The target is a DUF4326 domain-containing protein from Actinomycetes. The site combines a helical surface with a stretch of strand and its neighbouring loops, and the binder is a helical miniprotein of 73 residues.

Target sequence: MLTHPTRIQRRRTAGWTAPLDTQGQRPVYVGRPTRWGNPWAVTETSSGHWTITRDWRGGWDAGPVYATTSDEARRSAVGLYREWLTANPDLARRVRDLAGRDLACWCPLPEPGQPDHCHAAVLLDLANTPAPAAG

Starting binder: NKRKEEVEKFMERIVLLGYEEMRRDGKPFTDMILNEYSHKKFRKYKHLMSDVDEEELHFTLRMAQKKFYDENT

The two are predicted to dock like this:
Amino acid sequence: MLTHPTRIQRRRTAGWTAPLDTQGQRPVYVGRPTRWGNPWAVTETSSGHWTITRDWRGGWDAGPVYATTSDEARRSAVGLYREWLTANPDLARRVRDLAGRDLACWCPLPEPGQPDHCHAAVLLDLANTPAPAAG
Amino acid sequence: NKRKEEVEKFMERIVLLGYEEMRRDGKPFTDMILNEYSHKKFRKYKHLMSDVDEEELHFTLRMAQKKFYDENT
């Protein structure tokens, strides 16, 4: 079994340091303002609903996506991230540079067995999925 | 009620118009691109629904996008 890189939640608490992997490497930070950061931000509205807005890395005019729950909003932001990343071939090719590395961001970790609604989960999946045998 | 149904039909039309332009431009049929094209049409025609709460308009548009996407994939 090859190593299974994981998503690390960065903490702001005093004294916190990122755990090293089995090879002694620090996790790669993939949040803003790195090239890996998610262009879509999730924000709660005053009415208790949620918006997913592209507010970083371009002013191209995609309108807001609305959601009723934070979970739905985060799922939507991750889906938009996956699509955006795969539509950016130069960046998508560089995802393989993350293979085998733990990835860090600020997002809370999911409960065990639950999906991780963080863009880093997209990066983990794409970086560590074996290439097709097409050659 | 009748007004809610009118907004729903309006948004179905908006999404269809967006999809048709998206197809004419040779764009792939994806959630991100459908959202982009339908919002282009929504901005053009939203003045016809100026009496409706903007958040309700946005929710209805999103529901129409998801319905259209599900029906056509």
């Amino acid at each position: 079994m090859l190593t299974h890189p994981t998503r690390i939640q960065r903490r702001r608490t005093a004294g916190w340091t990122a755990p090293l992997d089995t090879q002694g490497q620090r996790p790669v930070y993939v949040g803003r303002p790195t090239r890996w950061g998610n262009p879509w931000a999730v924000t709660e509205t005053s009415s208790g609903h949620w918006t997913i807005t592209r507010d970083w890395r371009g002013g191209w005019d995609a309108g807001p996506v609305y959601a009723t729950t934070s979970d739905e909003a985060r799922r939507s932001a991750v889906g938009l991230y996956r699509e955006w990343l795969t539509a950016n071939p130069d960046l998508a090719r560089r995802v393989r540079d993350l293979a085998g590395r733990d990835l860090a961001c600020w997002c809370p970790l999911p409960e065990p067995g639950q999906p991780d609604h963080c863009h880093a989960a997209v990066l983990l999946d794409l970086a560590n999925t074996p290439a097709p045998a097409a050659g | 009620n009748k007004r809610k149904e009118e907004v729903e039909k309006f948004m179905e039309r908006i999404v269809l118009l967006g999809y048709e332009e998206m197809r004419r431009d040779g764009k792939p049929f994806t959630d991100m691109i459908l959202n982009e094209y339908s919002h282009k049409k929504f901005r053009k025609y939203k003045h016809l629904m100026s009496d409706v709460d903007e958040e309700e308009l946005h929710f209805t548009l999103r529901m129409a996008q998801k319905k259209f996407y599900d029906e056509n994939t």

The binder's second helix runs from target Trp40, Leu80, Glu83 and Trp84 to the loop at target Gly63 and Pro64. Its third helix lies along target Val65 and Tyr66 and reaches target Ser47 and His49. Each mutant is ranked against the parent sequence, meaning the best design up to that point. All structures and effects here are predictions from a structural model, plausible but never checked by experiment.

The first mutant pairs I33K with F59S. Binder Ile33, on the second helix, only grazes target Glu83, while Phe59, on the third, lies against target His49, Tyr66, Ala67 and Thr68. The pair is expected to hurt badly. No reliable placement emerges, perhaps because serine cannot cover the ring's footprint, though the lysine may contribute.

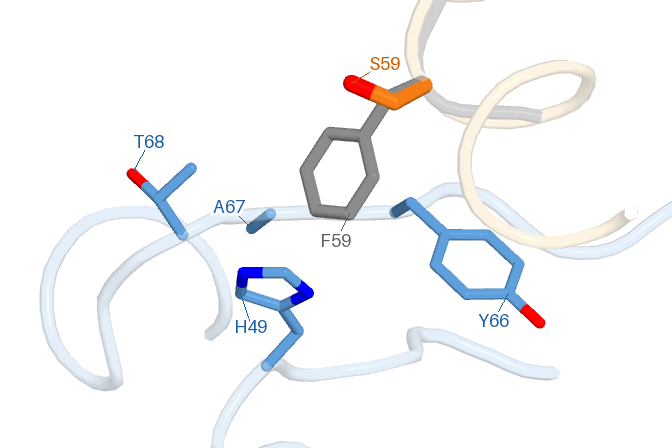
F59S laid onto the parent's pose near target His49, Tyr66, Ala67 and Thr68, with the old side chain gray, the new one orange and target residues blue. The close-ups each come from a single predicted structure, whose polar contacts are dashed; a bond that most other predictions lack is treated as absent in the text.

Next, F59A removes the same ring, and M32D replaces a second-helix methionine nestled among target Trp40, Leu80, Glu83 and Trp84, its backbone hydrogen-bonded to Glu83. This should also hurt severely. The binding mode becomes uncertain; a carboxylate seems ill suited to a greasy pocket beside a glutamate, but the two effects cannot be separated.

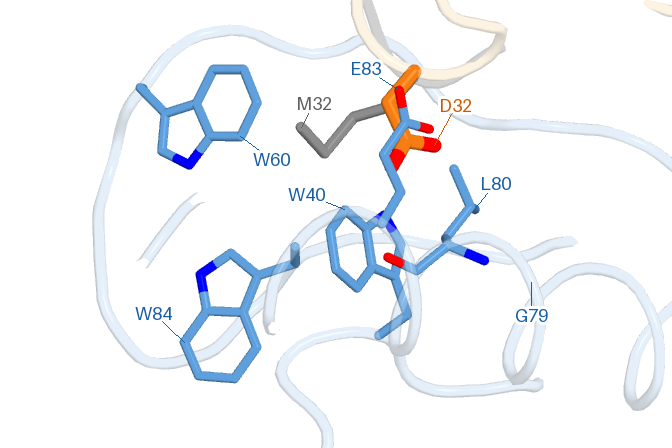
M32D laid onto the parent's pose, among target Trp40, Leu80, Glu83 and Trp84.

D31F replaces a second-helix aspartate that brushes target Glu83, and H58E a third-helix histidine resting on target Pro64 and Tyr66. Together they are expected to help, and both enter the parent sequence. Binder Phe31 now leans on target Val65 and makes a backbone hydrogen bond to Glu83, while binder Thr30 loses its bond to that glutamate. Glu58 keeps the histidine's partners. Trading a negative charge near Glu83 for nonpolar packing is a likely reason, although neither substitution is tested alone.

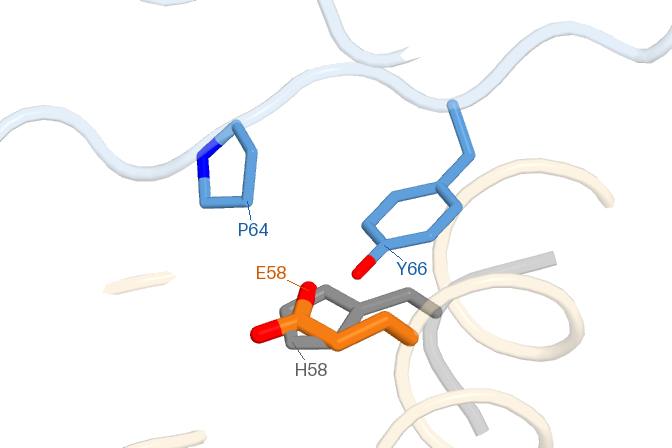
H58E beside target Pro64 and Tyr66.

E58Q then neutralizes that glutamate over target Pro64 and Tyr66, alongside F42L at a second-helix position with no lasting target contact. The combination is predicted to help, so both are carried forward. Binder Gln58 touches only Tyr66, Leu42 stays off the interface, and Phe31 now also reaches target Leu80. These small shifts do not reveal which substitution matters.

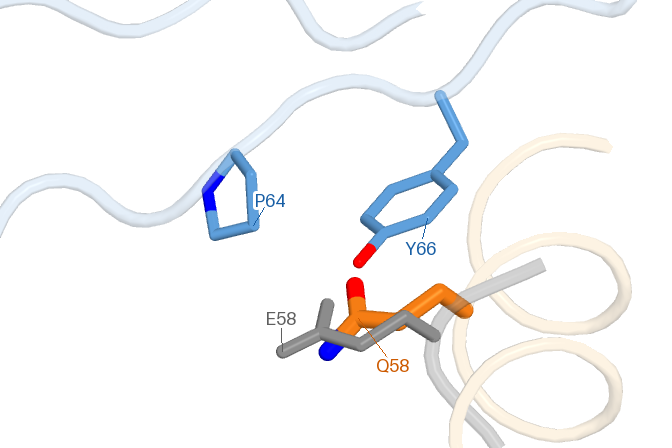
E58Q with target Pro64 and Tyr66.

Within the second helix, M32L changes the methionine by target Trp40 and Trp84, and E36A trims a glutamate that skims target Ala62. A large loss is expected. The binder no longer docks convincingly, possibly because branched leucine fits the pocket less well than flexible methionine.

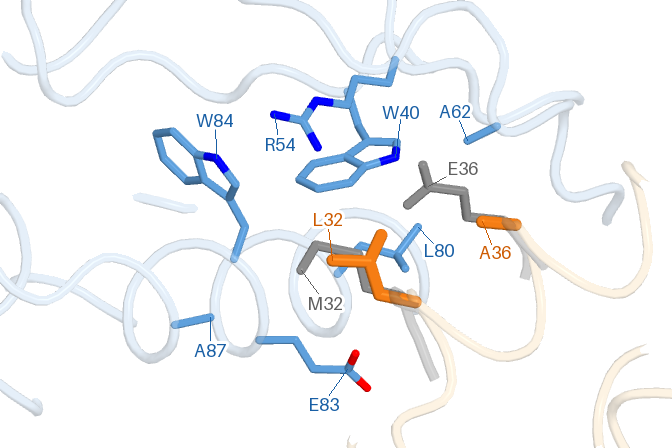
M32L and E36A with target Trp40, Ala62, Leu80, Glu83 and Trp84.

F31E and F59Y alter two binder rings, the first lying on target Val65 and Leu80, the second on target His49 and Tyr66 through Thr68. The mutant is expected to hurt. Glu31 puts a like charge beside target Glu83, and Tyr59 retains only Tyr66 and Thr68. Elsewhere, binder Glu55 swaps its hydrogen bond from target His49 to Tyr66, and binder Thr30 regains its bond to Glu83. Repulsion and a displaced ring could both contribute.

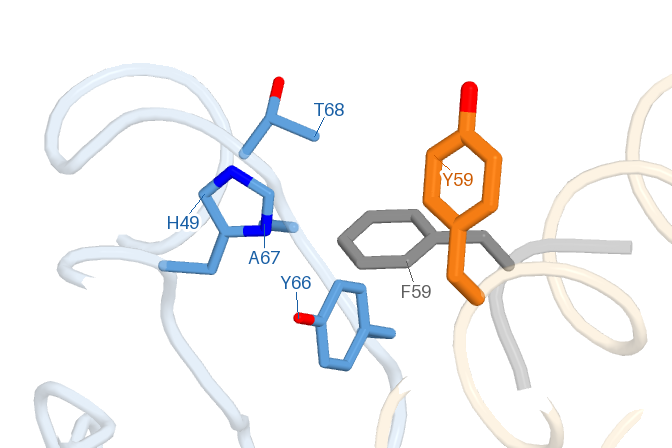
F59Y against target His49, Tyr66, Ala67 and Thr68.

M32F puts a ring in place of the pocket methionine, while Y69F takes the hydroxyl from a third-helix tyrosine that just reaches target Glu83. These are predicted to hurt greatly. With no dependable complex to inspect, I can only suspect that phenylalanine is too bulky or rigid for the pocket.

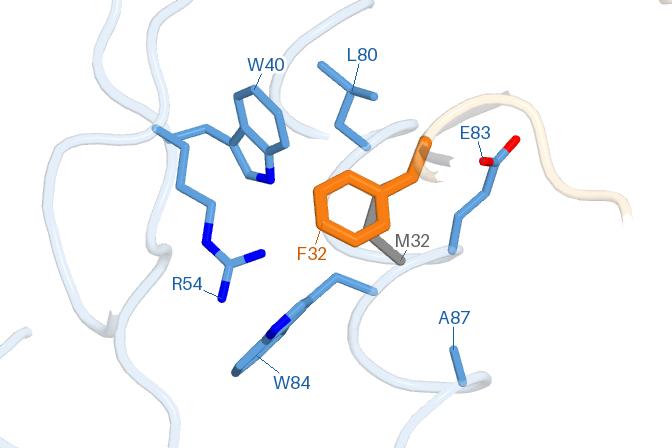
M32F among target Trp40, Leu80, Glu83 and Trp84.

Another mutant combines N35T, at a second-helix asparagine hydrogen-bonded to the backbone of target Gly63, with F59N, at the ring over target His49 and Tyr66. It should hurt a great deal. The binder's position is unresolved; threonine may be too short for the bond, and asparagine too small and polar to replace the ring.

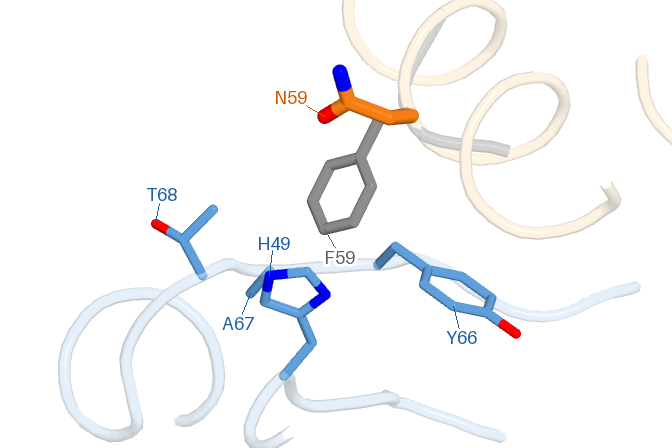
F59N laid onto the parent's pose, near target His49, Tyr66, Ala67 and Thr68.

R3K, at a first-helix position without a steady target partner, accompanies M32L in the tryptophan-lined pocket. The expectation is that they hurt sharply. Docking is again unreliable, and since the lysine is a conservative change off the interface, suspicion falls on the leucine.

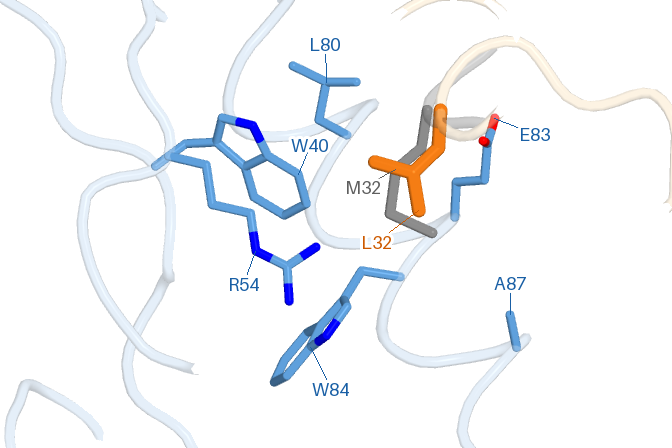
M32L surrounded by target Trp40, Leu80, Glu83 and Trp84.

H39F replaces a second-helix histidine that lies along target Ala62, Gly63 and Pro64 and hydrogen-bonds to the Pro64 backbone; Q58W enlarges the glutamine on target Tyr66. This pair is expected to hurt substantially. Binder Phe39 still meets Gly63 and Pro64 but cannot make the bond. Binder Trp58 spreads over target Thr51, Pro64 and Tyr66, yet binder Glu55 and Phe59 both lose target His49. The added bulk probably unsettles its neighbours, compounding the missing bond.

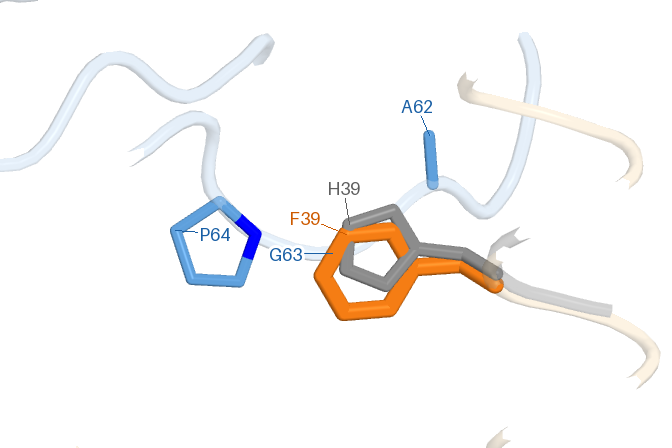
H39F along target Ala62, Gly63 and Pro64.

F31I changes the ring on target Val65 and Leu80, and R62M a third-helix arginine in glancing contact with target Val65, Tyr66 and Ser76. Together they should hurt badly. No trustworthy arrangement is found. Isoleucine's branching may suit this helical position poorly, but the methionine could equally be responsible.

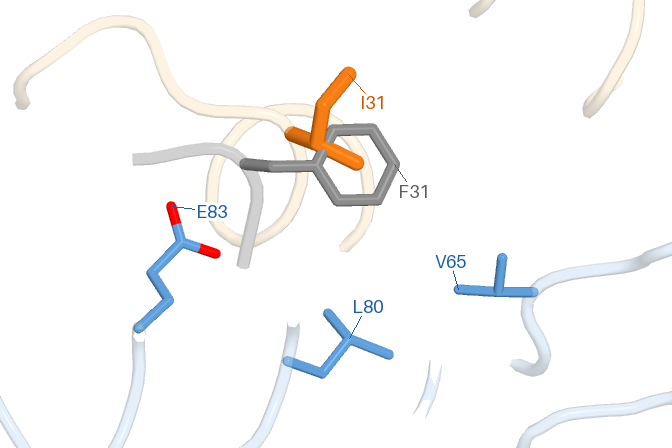
F31I near target Val65, Leu80 and Glu83.

Y69F now comes alone, at the tyrosine bordering target Glu83. It is expected to be roughly neutral, and the parent sequence stays. Binder Phe69 makes no persistent target contact, which suggests that M32F caused the damage when the two were paired.

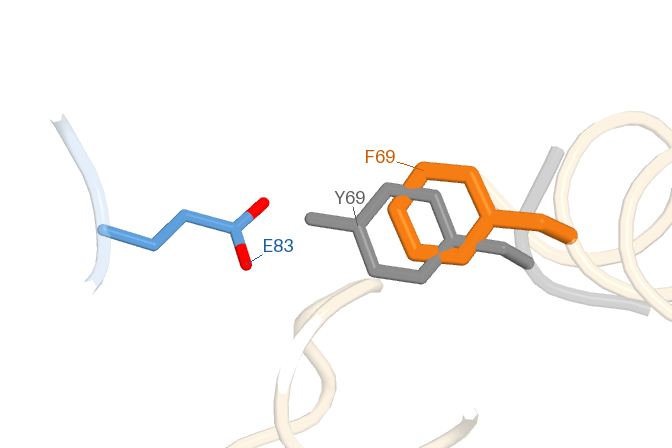
Y69F with target Glu83.

K27I changes a lysine in the loop before the second helix, with no regular partner on the target. The substitution is predicted to hurt severely. The complex becomes ill defined, which the contacts do not explain; an effect on the loop's own shape is possible.

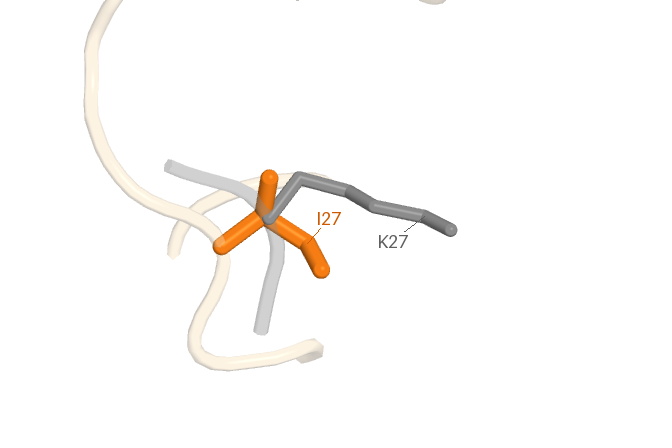
K27I, with no target residue near enough to draw.

M32L by itself alters only the side chain among target Trp40, Leu80, Glu83 and Trp84. It is expected to hurt greatly. The binder again lacks a credible placement, so leucine is enough to account for both earlier mutants containing it. The pocket apparently needs methionine's length and flexibility as well as its hydrophobicity.

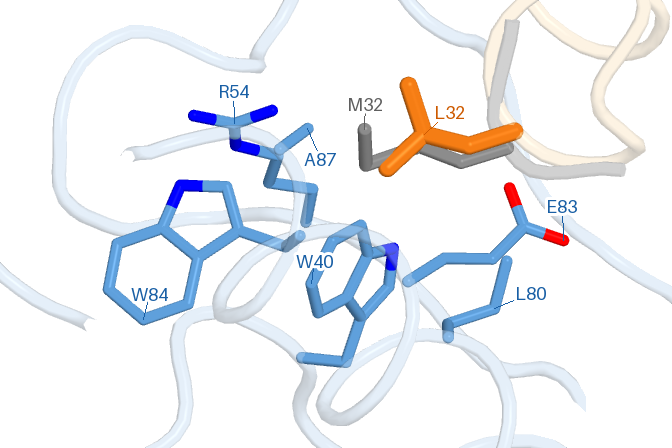
M32L facing target Trp40, Leu80, Glu83 and Trp84.

R62T shortens the arginine that loosely meets target Val65, Tyr66 and Ser76. This should help, and it joins the parent sequence. Binder Thr62 sits against target Tyr66 and hydrogen-bonds to its backbone. Binder Lys66 bonds to that backbone too and recovers the salt bridge to target Glu72 seen at the start, while binder Gln58 picks up target Pro64. A short polar side chain probably lets the helix settle against the strand, outweighing the contacts lost between Phe31 and target Leu80 and between Phe59 and target Ala67.

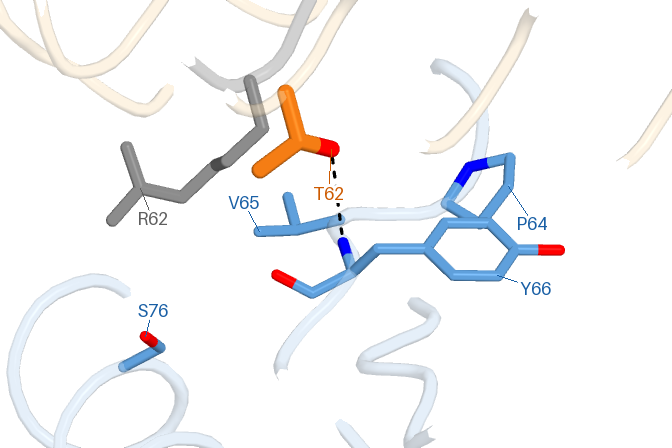
R62T beside target Pro64, Val65, Tyr66 and Ser76.

F31M replaces the phenylalanine that rests on target Val65 and bonds through its backbone to target Glu83. It is expected to hurt. Binder Met31 keeps the bond but misses Val65, and binder Met32 and His39 lose target Leu80 and Ala62, respectively. The ring seems to help seat the whole second helix.

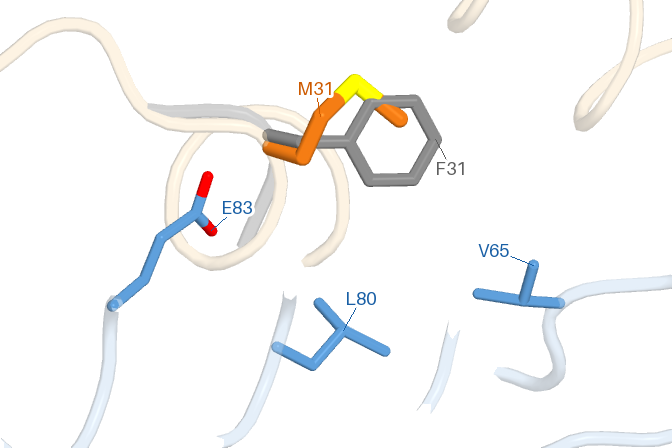
F31M next to target Val65, Leu80 and Glu83.

The best design of the series carries D31F, F42L, H58Q and R62T. It ranks far above the start, and its interface is modelled with confidence.

Final binder: NKRKEEVEKFMERIVLLGYEEMRRDGKPFTFMILNEYSHKKLRKYKHLMSDVDEEELQFTLTMAQKKFYDENT

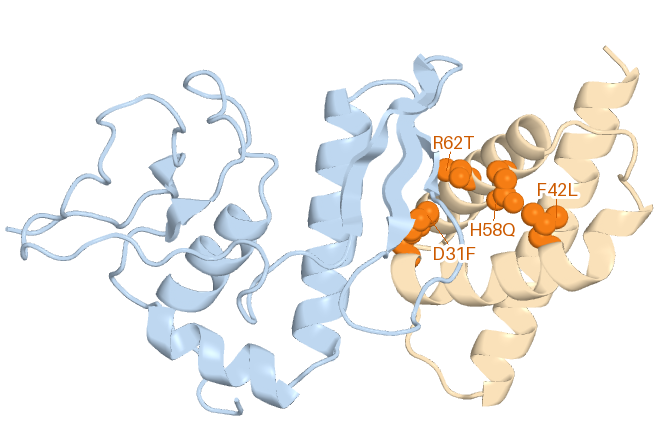
The final complex, with the target pale blue, the binder pale orange and side chains that differ from the start as orange spheres.

For this target, the predictions favor a binder with Met32 in the pocket formed by target Trp40, Leu80, Glu83 and Trp84, Phe31 on target Val65, and Phe59 across target His49, Tyr66 and Thr68, although position 59 is only ever changed in pairs. Around these they favor polar side chains that meet the target's backbone: Asn35 to Gly63, His39 to Pro64, and Thr62 and Lys66 to Tyr66. Binder Glu55 bonding to target Ser47 and His49, Gln58 lying on target Pro64 and Tyr66, and Lys66 pairing with target Glu72 complete the surface.

The predictions argue against replacing Met32, even with leucine, and against isoleucine at loop position 27. On the weaker evidence of paired substitutions, they also disfavor acidic side chains near target Glu83, small or more polar replacements for Phe59, a bulky ring at position 58, and giving up the hydrogen bonds from binder Asn35 and His39.